A minibinder for the helical face of ribosomal protein uL29

The surface covered by this binder lay mostly along one helical stretch of the large ribosomal subunit protein uL29 from 16SrX. It presented phenylalanine and leucine side chains among charged and polar ones, with a loop at one end. The binder was a helical chain of 69 residues.

Target sequence: MKIQQFRKMNIKELQDNLINFKEEFFRLRFKLSLGQLTNTSQINKVKKNIARVKTVITDNFLSKKNFSKLENSNFKDTEENKKEKIILEKSIKSL

Starting binder sequence: SRERLRELKRRVTDTVVRRASGRTRPFFESMLPIALDAITKAAEAGDDEAAERLADRAEEQINLFADDF

Folding the sequences together gives this model.
């Protein structure tokens, strides 16, 4: 999956994808440890997707930080940005 | 031996059931067929020592993943 596909997602979707990729990563490592994995390239693919999701989560946090510095009169956007910033900070701590 | 293979399968199954609770149950249950297949293949190849090692390894990995959740 390309990184641009992740950039279209909200933070909850990104967190769900991260959890799913981490579970698949554990499952593939489990198969490998038992000699049951025939396509080891899948491990690298999942690792790359984990990295891409983490990058997008971090990018969203930095963008919200820069937006807050600019301070402007968008009342609805300001409240929504605060909620997203809180969720994003929790997501970064879970990395 | 057929009896030993049955006991190894039961041991891994019991570990999955013990650790697969609540919201993690479907994930851990998806790991069980993988472990049982590997153990069975080793036993069917006549390598009882490998079947034992695979059962030990499967339980170790299941416990490690359970600790992460």

At the outset, the binder's second and third helices surrounded the target's Phe30 and Leu34. Contacts extended to the target's Glu23, Phe26 and Arg27 in one direction and its Gln36 in the other. All structures here were modeled, so every effect on binding is a prediction, not a measurement. Each variant was built from and compared with the incumbent, the best design up to that point.

1. The first swap was phenylalanine 69 to threonine, at the binder's C-terminus, where the ring had rested against the target's Glu23 and Phe26. The variant was expected to be a stronger binder and became the incumbent. Thr69 made no lasting contact with the target, while the binder's Ala38 gained one with target Leu34. A small polar residue may have suited the chain end better, although the contacts did not clearly explain the gain.

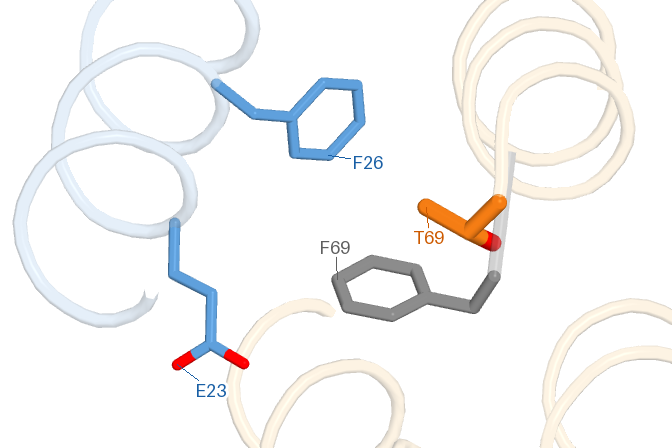
Phenylalanine 69 to threonine beside target Glu23 and Phe26, with the old side chain in gray, the new one in orange and target residues in blue. Here and below, any dashes link polar atoms that lie close in one sampled model; a bond that most other predictions lack is treated as absent in the text.

2. Three swaps came together: threonine 13 to valine, proline 26 to serine and isoleucine 34 to leucine. Of the old residues, only Ile34 had consistently touched the target, at Arg27, Phe30 and Lys31. A far weaker binder was expected, and the incumbent stayed. The variant could not be placed reliably on the target. Altered branching at position 34 might have spoiled the fit, or the other swaps might have disturbed the fold; none could be singled out.

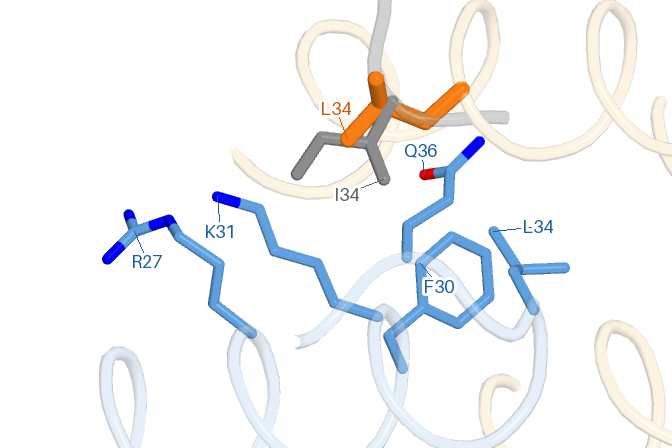
Isoleucine 34 to leucine, with target Arg27, Phe30, Lys31, Leu34 and Gln36.

3. In the binder's second helix, methionine 31 was changed to leucine. The methionine had lain against the target's Phe30. This variant was expected to bind more strongly and took over as incumbent. Leu31 kept that contact and also reached target Phe26 and Arg27, although the binder's Ala38 no longer touched target Leu34. The branched, less flexible side chain probably filled the space between the aromatic rings more snugly.

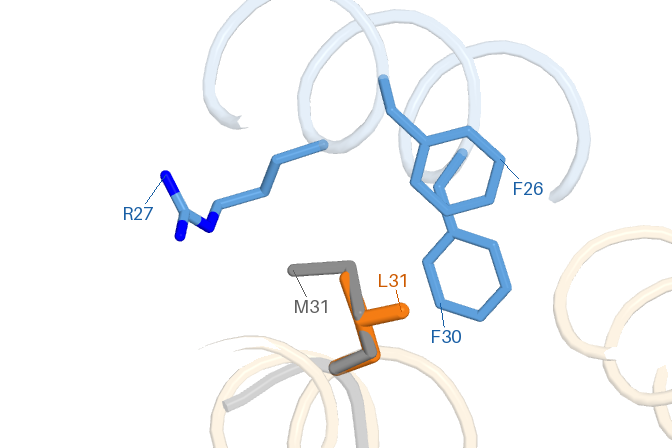
Methionine 31 to leucine, with target Phe26, Arg27 and Phe30.

4. The swap of serine 30 to glutamate replaced a second-helix residue that had hydrogen-bonded to the target's Arg27. The expectation was a weaker binder, so the serine was kept. Glu30 lay against Arg27 and formed a salt bridge with it, but the binder's Ile34 lost its contact with that arginine. An exposed ion pair may have been poor compensation for the original hydrogen bond and packing.

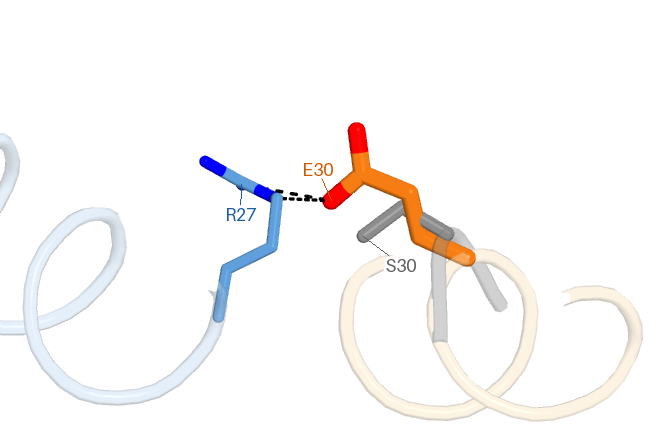
Serine 30 to glutamate, with target Arg27.

5. In the third helix, phenylalanine 65 was changed to tryptophan. In the incumbent, this ring had touched the target's Phe26. The variant was expected to bind about as well and was not adopted. Trp65 spread across target Lys22 and Glu23 as well as Phe26. There was evidently room for the larger ring, but covering flexible, charged side chains seemed to add little.

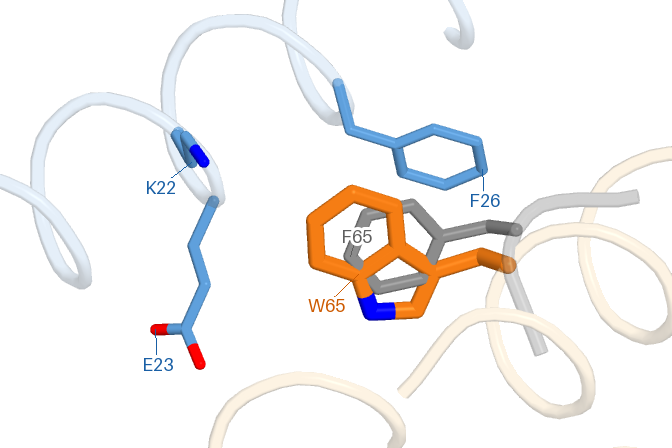
Phenylalanine 65 to tryptophan, with target Lys22, Glu23 and Phe26.

6. Changing glutamate 59 to arginine reversed a charge in the third helix, at a position with no persistent target contact. Predicted binding was essentially unchanged, and the incumbent remained. Arg59 also stayed clear of the target, which probably explained why its charge mattered so little.

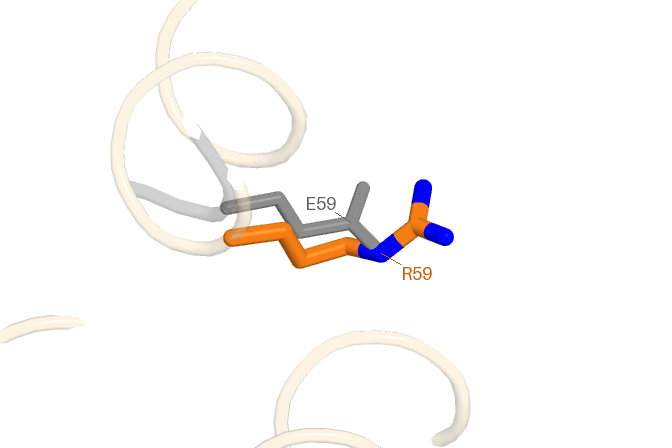
Glutamate 59 to arginine, with no target residue near enough to be drawn.

7. The swap of lysine 41 to arginine fell in the second helix, where the lysine had only grazed the target's Gln36. Neither a stronger nor a weaker binder was expected, and the lysine stayed. Arg41 brushed Gln36 just as lightly. At this margin of the interface, the two long, positive side chains appeared interchangeable.

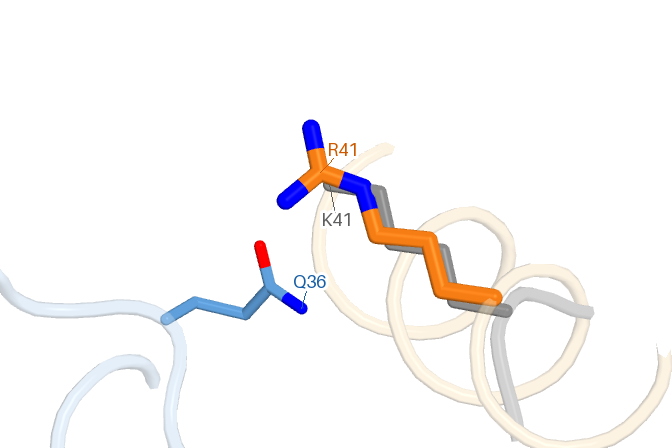
Lysine 41 to arginine, with target Gln36.

8. A turn earlier in that helix, alanine 38 was changed to leucine. Its methyl group had sat against the target's Gln36. The variant was expected to be a much weaker binder and was set aside. Leu38 touched target Leu34 instead of Gln36, and the binder's Gln61 picked up a packing contact with target Ser33. These shifts suggested that the extra bulk disturbed a close approach to the target's loop, despite the new pairing of hydrophobic side chains.

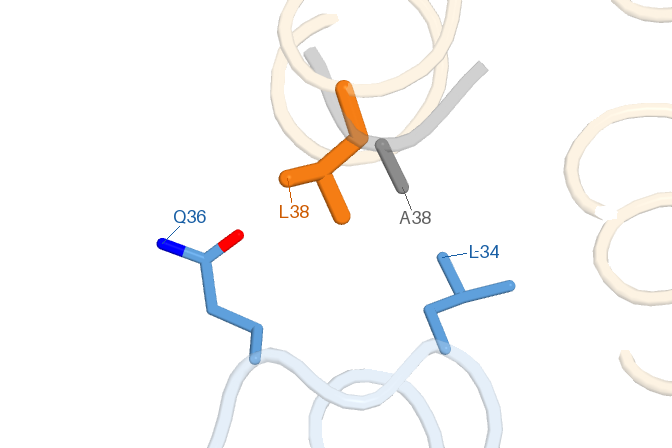
Alanine 38 to leucine, with target Leu34 and Gln36.

9. Next door, aspartate 37 to glutamine removed a negative charge from a residue that had made glancing contact with the target's Gln36. A binder of similar strength was expected, which left the incumbent in place. Gln37 was equally peripheral, so its greater length and neutral amide apparently had little to engage.

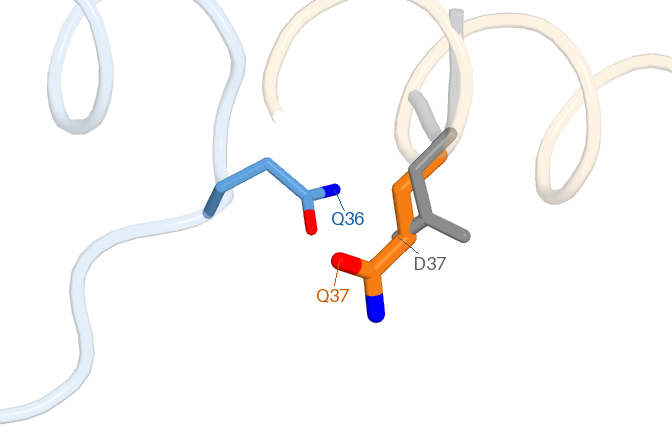
Aspartate 37 to glutamine, with target Gln36.

10. In the loop before the binder's second helix, arginine 23 was changed to asparagine. The arginine had formed a salt bridge with the target's Glu23. The variant was expected to bind much as before and was not carried forward. Asn23 had no regular partner on the target. The lost bridge had probably been worth little, as is common for ion pairs that compete with water.

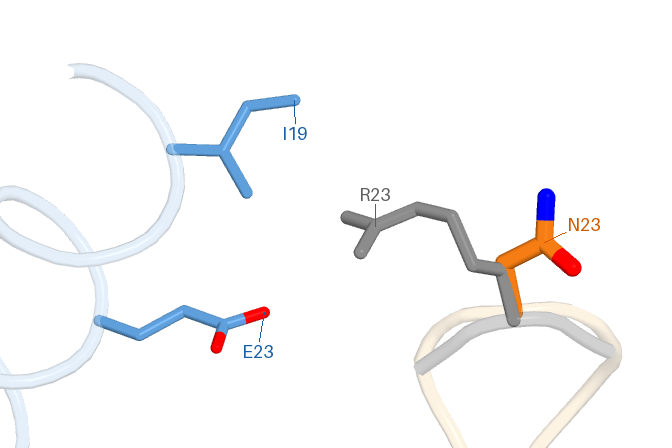
Arginine 23 to asparagine, with target Ile19 and Glu23.

11. The swap of leucine 31 to histidine altered the residue nestled among the target's Phe26, Arg27 and Phe30. This was expected to give a far weaker binder, and the leucine was retained. No dependable arrangement of the complex emerged. A flat, polar ring probably matched this largely hydrophobic space poorly, and its nitrogens may have lacked hydrogen-bond partners.

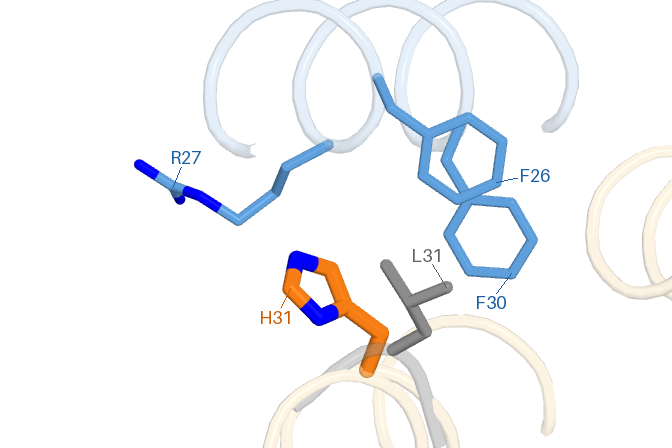
Leucine 31 to histidine, with target Phe26, Arg27 and Phe30.

12. This variant combined alanine 35 to serine, leucine 64 to aspartate and phenylalanine 65 to tryptophan. Ala35 had touched the target's Phe30 and Phe65 its Phe26, while Leu64 had no stable target contact. A stronger binder was expected, and all three swaps entered the new incumbent. Ser35 stayed against Phe30, Asp64 remained off the interface, and Trp65 again covered target Lys22, Glu23 and Phe26. Since the tryptophan alone had made no clear difference, the gain probably involved one or both of the other swaps, perhaps in concert with it. Their separate parts could not be resolved.

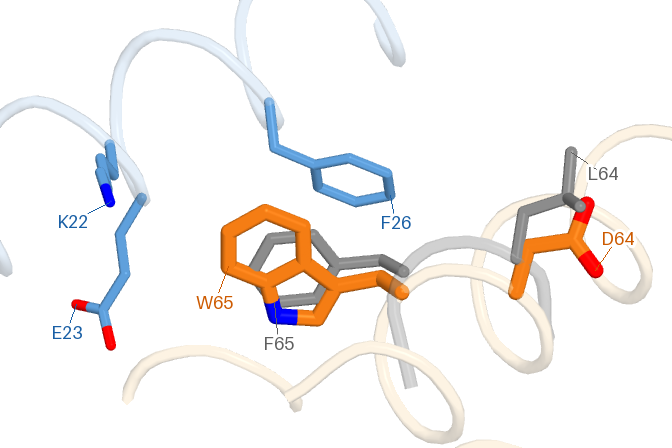
Phenylalanine 65 to tryptophan and leucine 64 to aspartate, with target Lys22, Glu23 and Phe26.

13. In the binder's first helix, threonine 15 was changed to valine, at a position that had not steadily touched the target. Expected binding hardly moved, and the threonine stayed. Val15 likewise lay away from the interface, where exchanging a hydroxyl for a methyl of similar size presumably disturbed little.

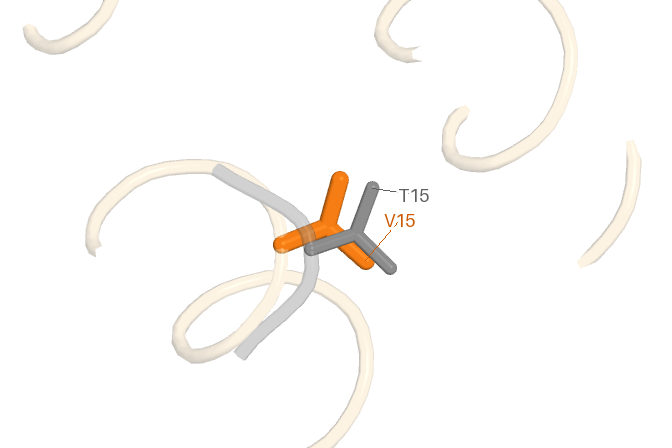
Threonine 15 to valine, with no target residue near enough to be drawn.

14. The swap of glutamine 61 to arginine involved a third-helix residue that had lain across the target's Phe26 and Phe30 and hydrogen-bonded to its Ser33. The variant was expected to be a comparable binder, and the incumbent held. Arg61 still touched all these residues but lacked the hydrogen bond. The aliphatic stem common to both side chains may have mattered more than the polar tip.

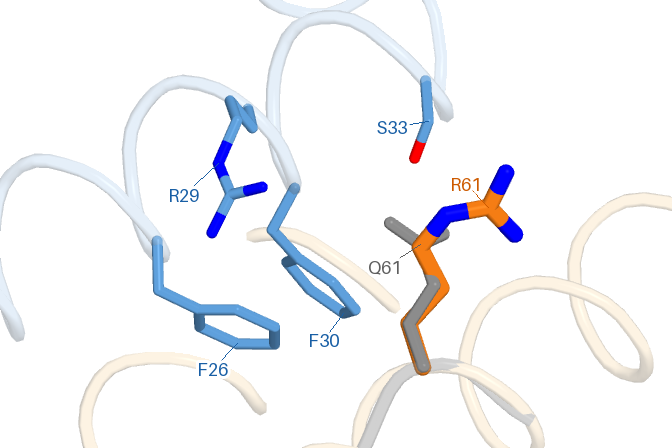
Glutamine 61 to arginine, with target Phe26, Arg29, Phe30 and Ser33.

15. With leucine 31 to phenylalanine, an aromatic ring replaced the side chain contacting the target's Phe26, Arg27 and Phe30. A much weaker binder was expected, so the swap was discarded. The modeling gave no trustworthy placement on the target. Hydrophobicity alone seemed insufficient here: the rigid ring was probably too large or too flat for a space that had accepted methionine and leucine.

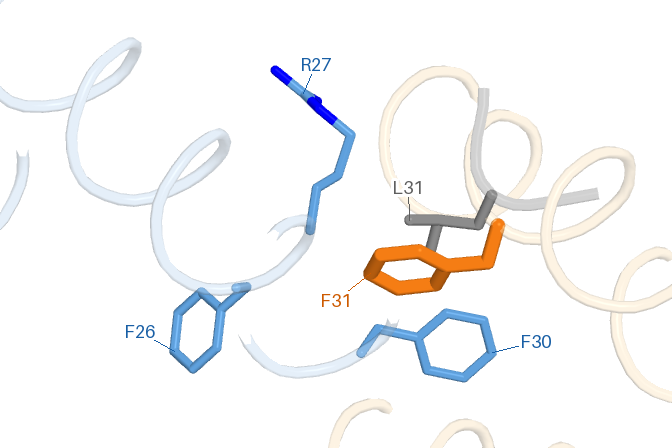
Leucine 31 to phenylalanine, with target Phe26, Arg27 and Phe30.

16. In the third helix, leucine 54 was changed to glutamate. The leucine had leaned on the target's Leu34. The variant was expected to be a weaker binder and was not kept. Glu54 only skimmed Leu34, although the binder's Ala38 came into contact with it. A carboxylate, which prefers water, was probably a poor cover for this hydrophobic target residue.

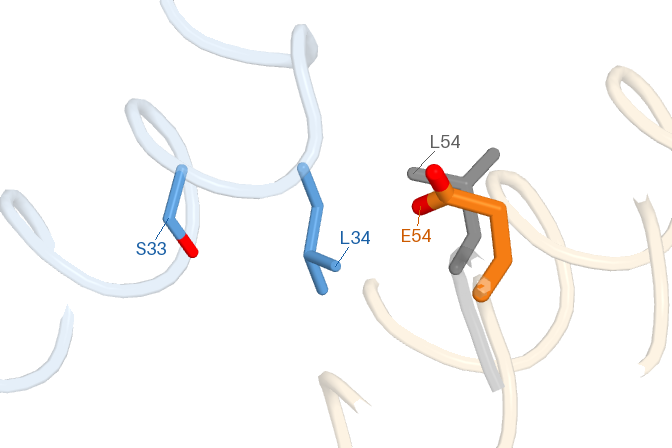
Leucine 54 to glutamate, with target Ser33 and Leu34.

17. The swap of serine 35 to valine enlarged a second-helix residue that had sat against the target's Phe30. Weaker binding was expected, and the serine remained. Val35 reached target Leu34 as well as Phe30, yet the added contact did not pay. Its branched side chain may have crowded a site that accommodated alanine and serine, and valine is also a relatively poor helix former.

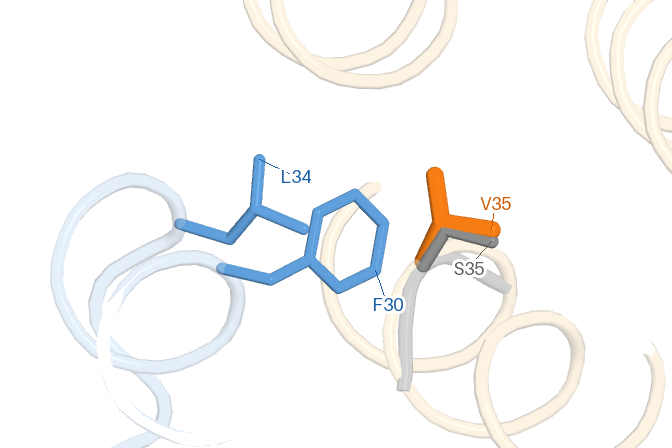
Serine 35 to valine, with target Phe30 and Leu34.

18. The swap of leucine 31 to threonine shortened the side chain lying among the target's Phe26, Arg27 and Phe30. The variant was expected to be a far weaker binder, and the incumbent stood. Its position on the target was too uncertain to assign contacts. Threonine probably left part of the space empty while bringing a hydroxyl into nonpolar surroundings.

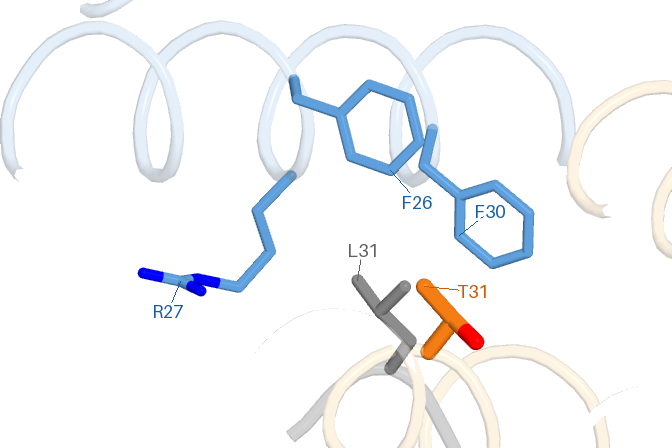
Leucine 31 to threonine, with target Phe26, Arg27 and Phe30.

The best design overall was variant 12, which carried Leu31, Ser35, Asp64, Trp65 and Thr69 in place of the starting residues. It was expected to be a far stronger binder than the starting design, and its interface was modeled with confidence.

Final binder sequence: SRERLRELKRRVTDTVVRRASGRTRPFFESLLPISLDAITKAAEAGDDEAAERLADRAEEQINDWADDT

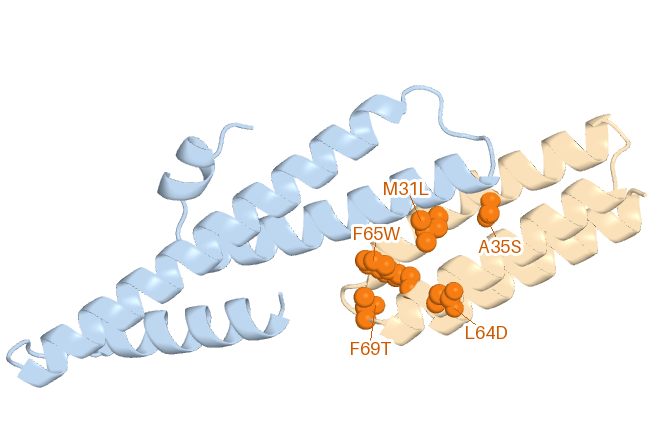
The whole final complex, with the target in pale blue, the binder in pale orange and the side chains that differ from the start as orange spheres.

For this target, the predictions favored close, mostly nonpolar packing around its Phe26, Phe30 and Leu34. Binder position 31 was best served by leucine, with methionine workable and histidine, phenylalanine and threonine strongly disfavored. Small side chains were preferred at binder position 35, against target Phe30, and position 38, against target Gln36. At binder position 54, hydrophobic leucine was favored over glutamate for covering target Leu34. The binder's Phe27, Ile34, Ala58 and Ile62 completed the packing, and its Arg57 hydrogen-bonded to the backbone of target Ser33, though none of these was varied alone.

Around that center, the predictions favored serine over glutamate at binder position 30, facing target Arg27. They accepted glutamine or arginine at position 61 and either phenylalanine or tryptophan at 65, and preferred threonine to phenylalanine at the terminus. The swaps tried at binder positions 15, 23, 37, 41 and 59 made little difference. The changes to avoid were added bulk at the close-fitting positions, polar replacements for the interface leucines, and a new salt bridge bought at the cost of existing packing.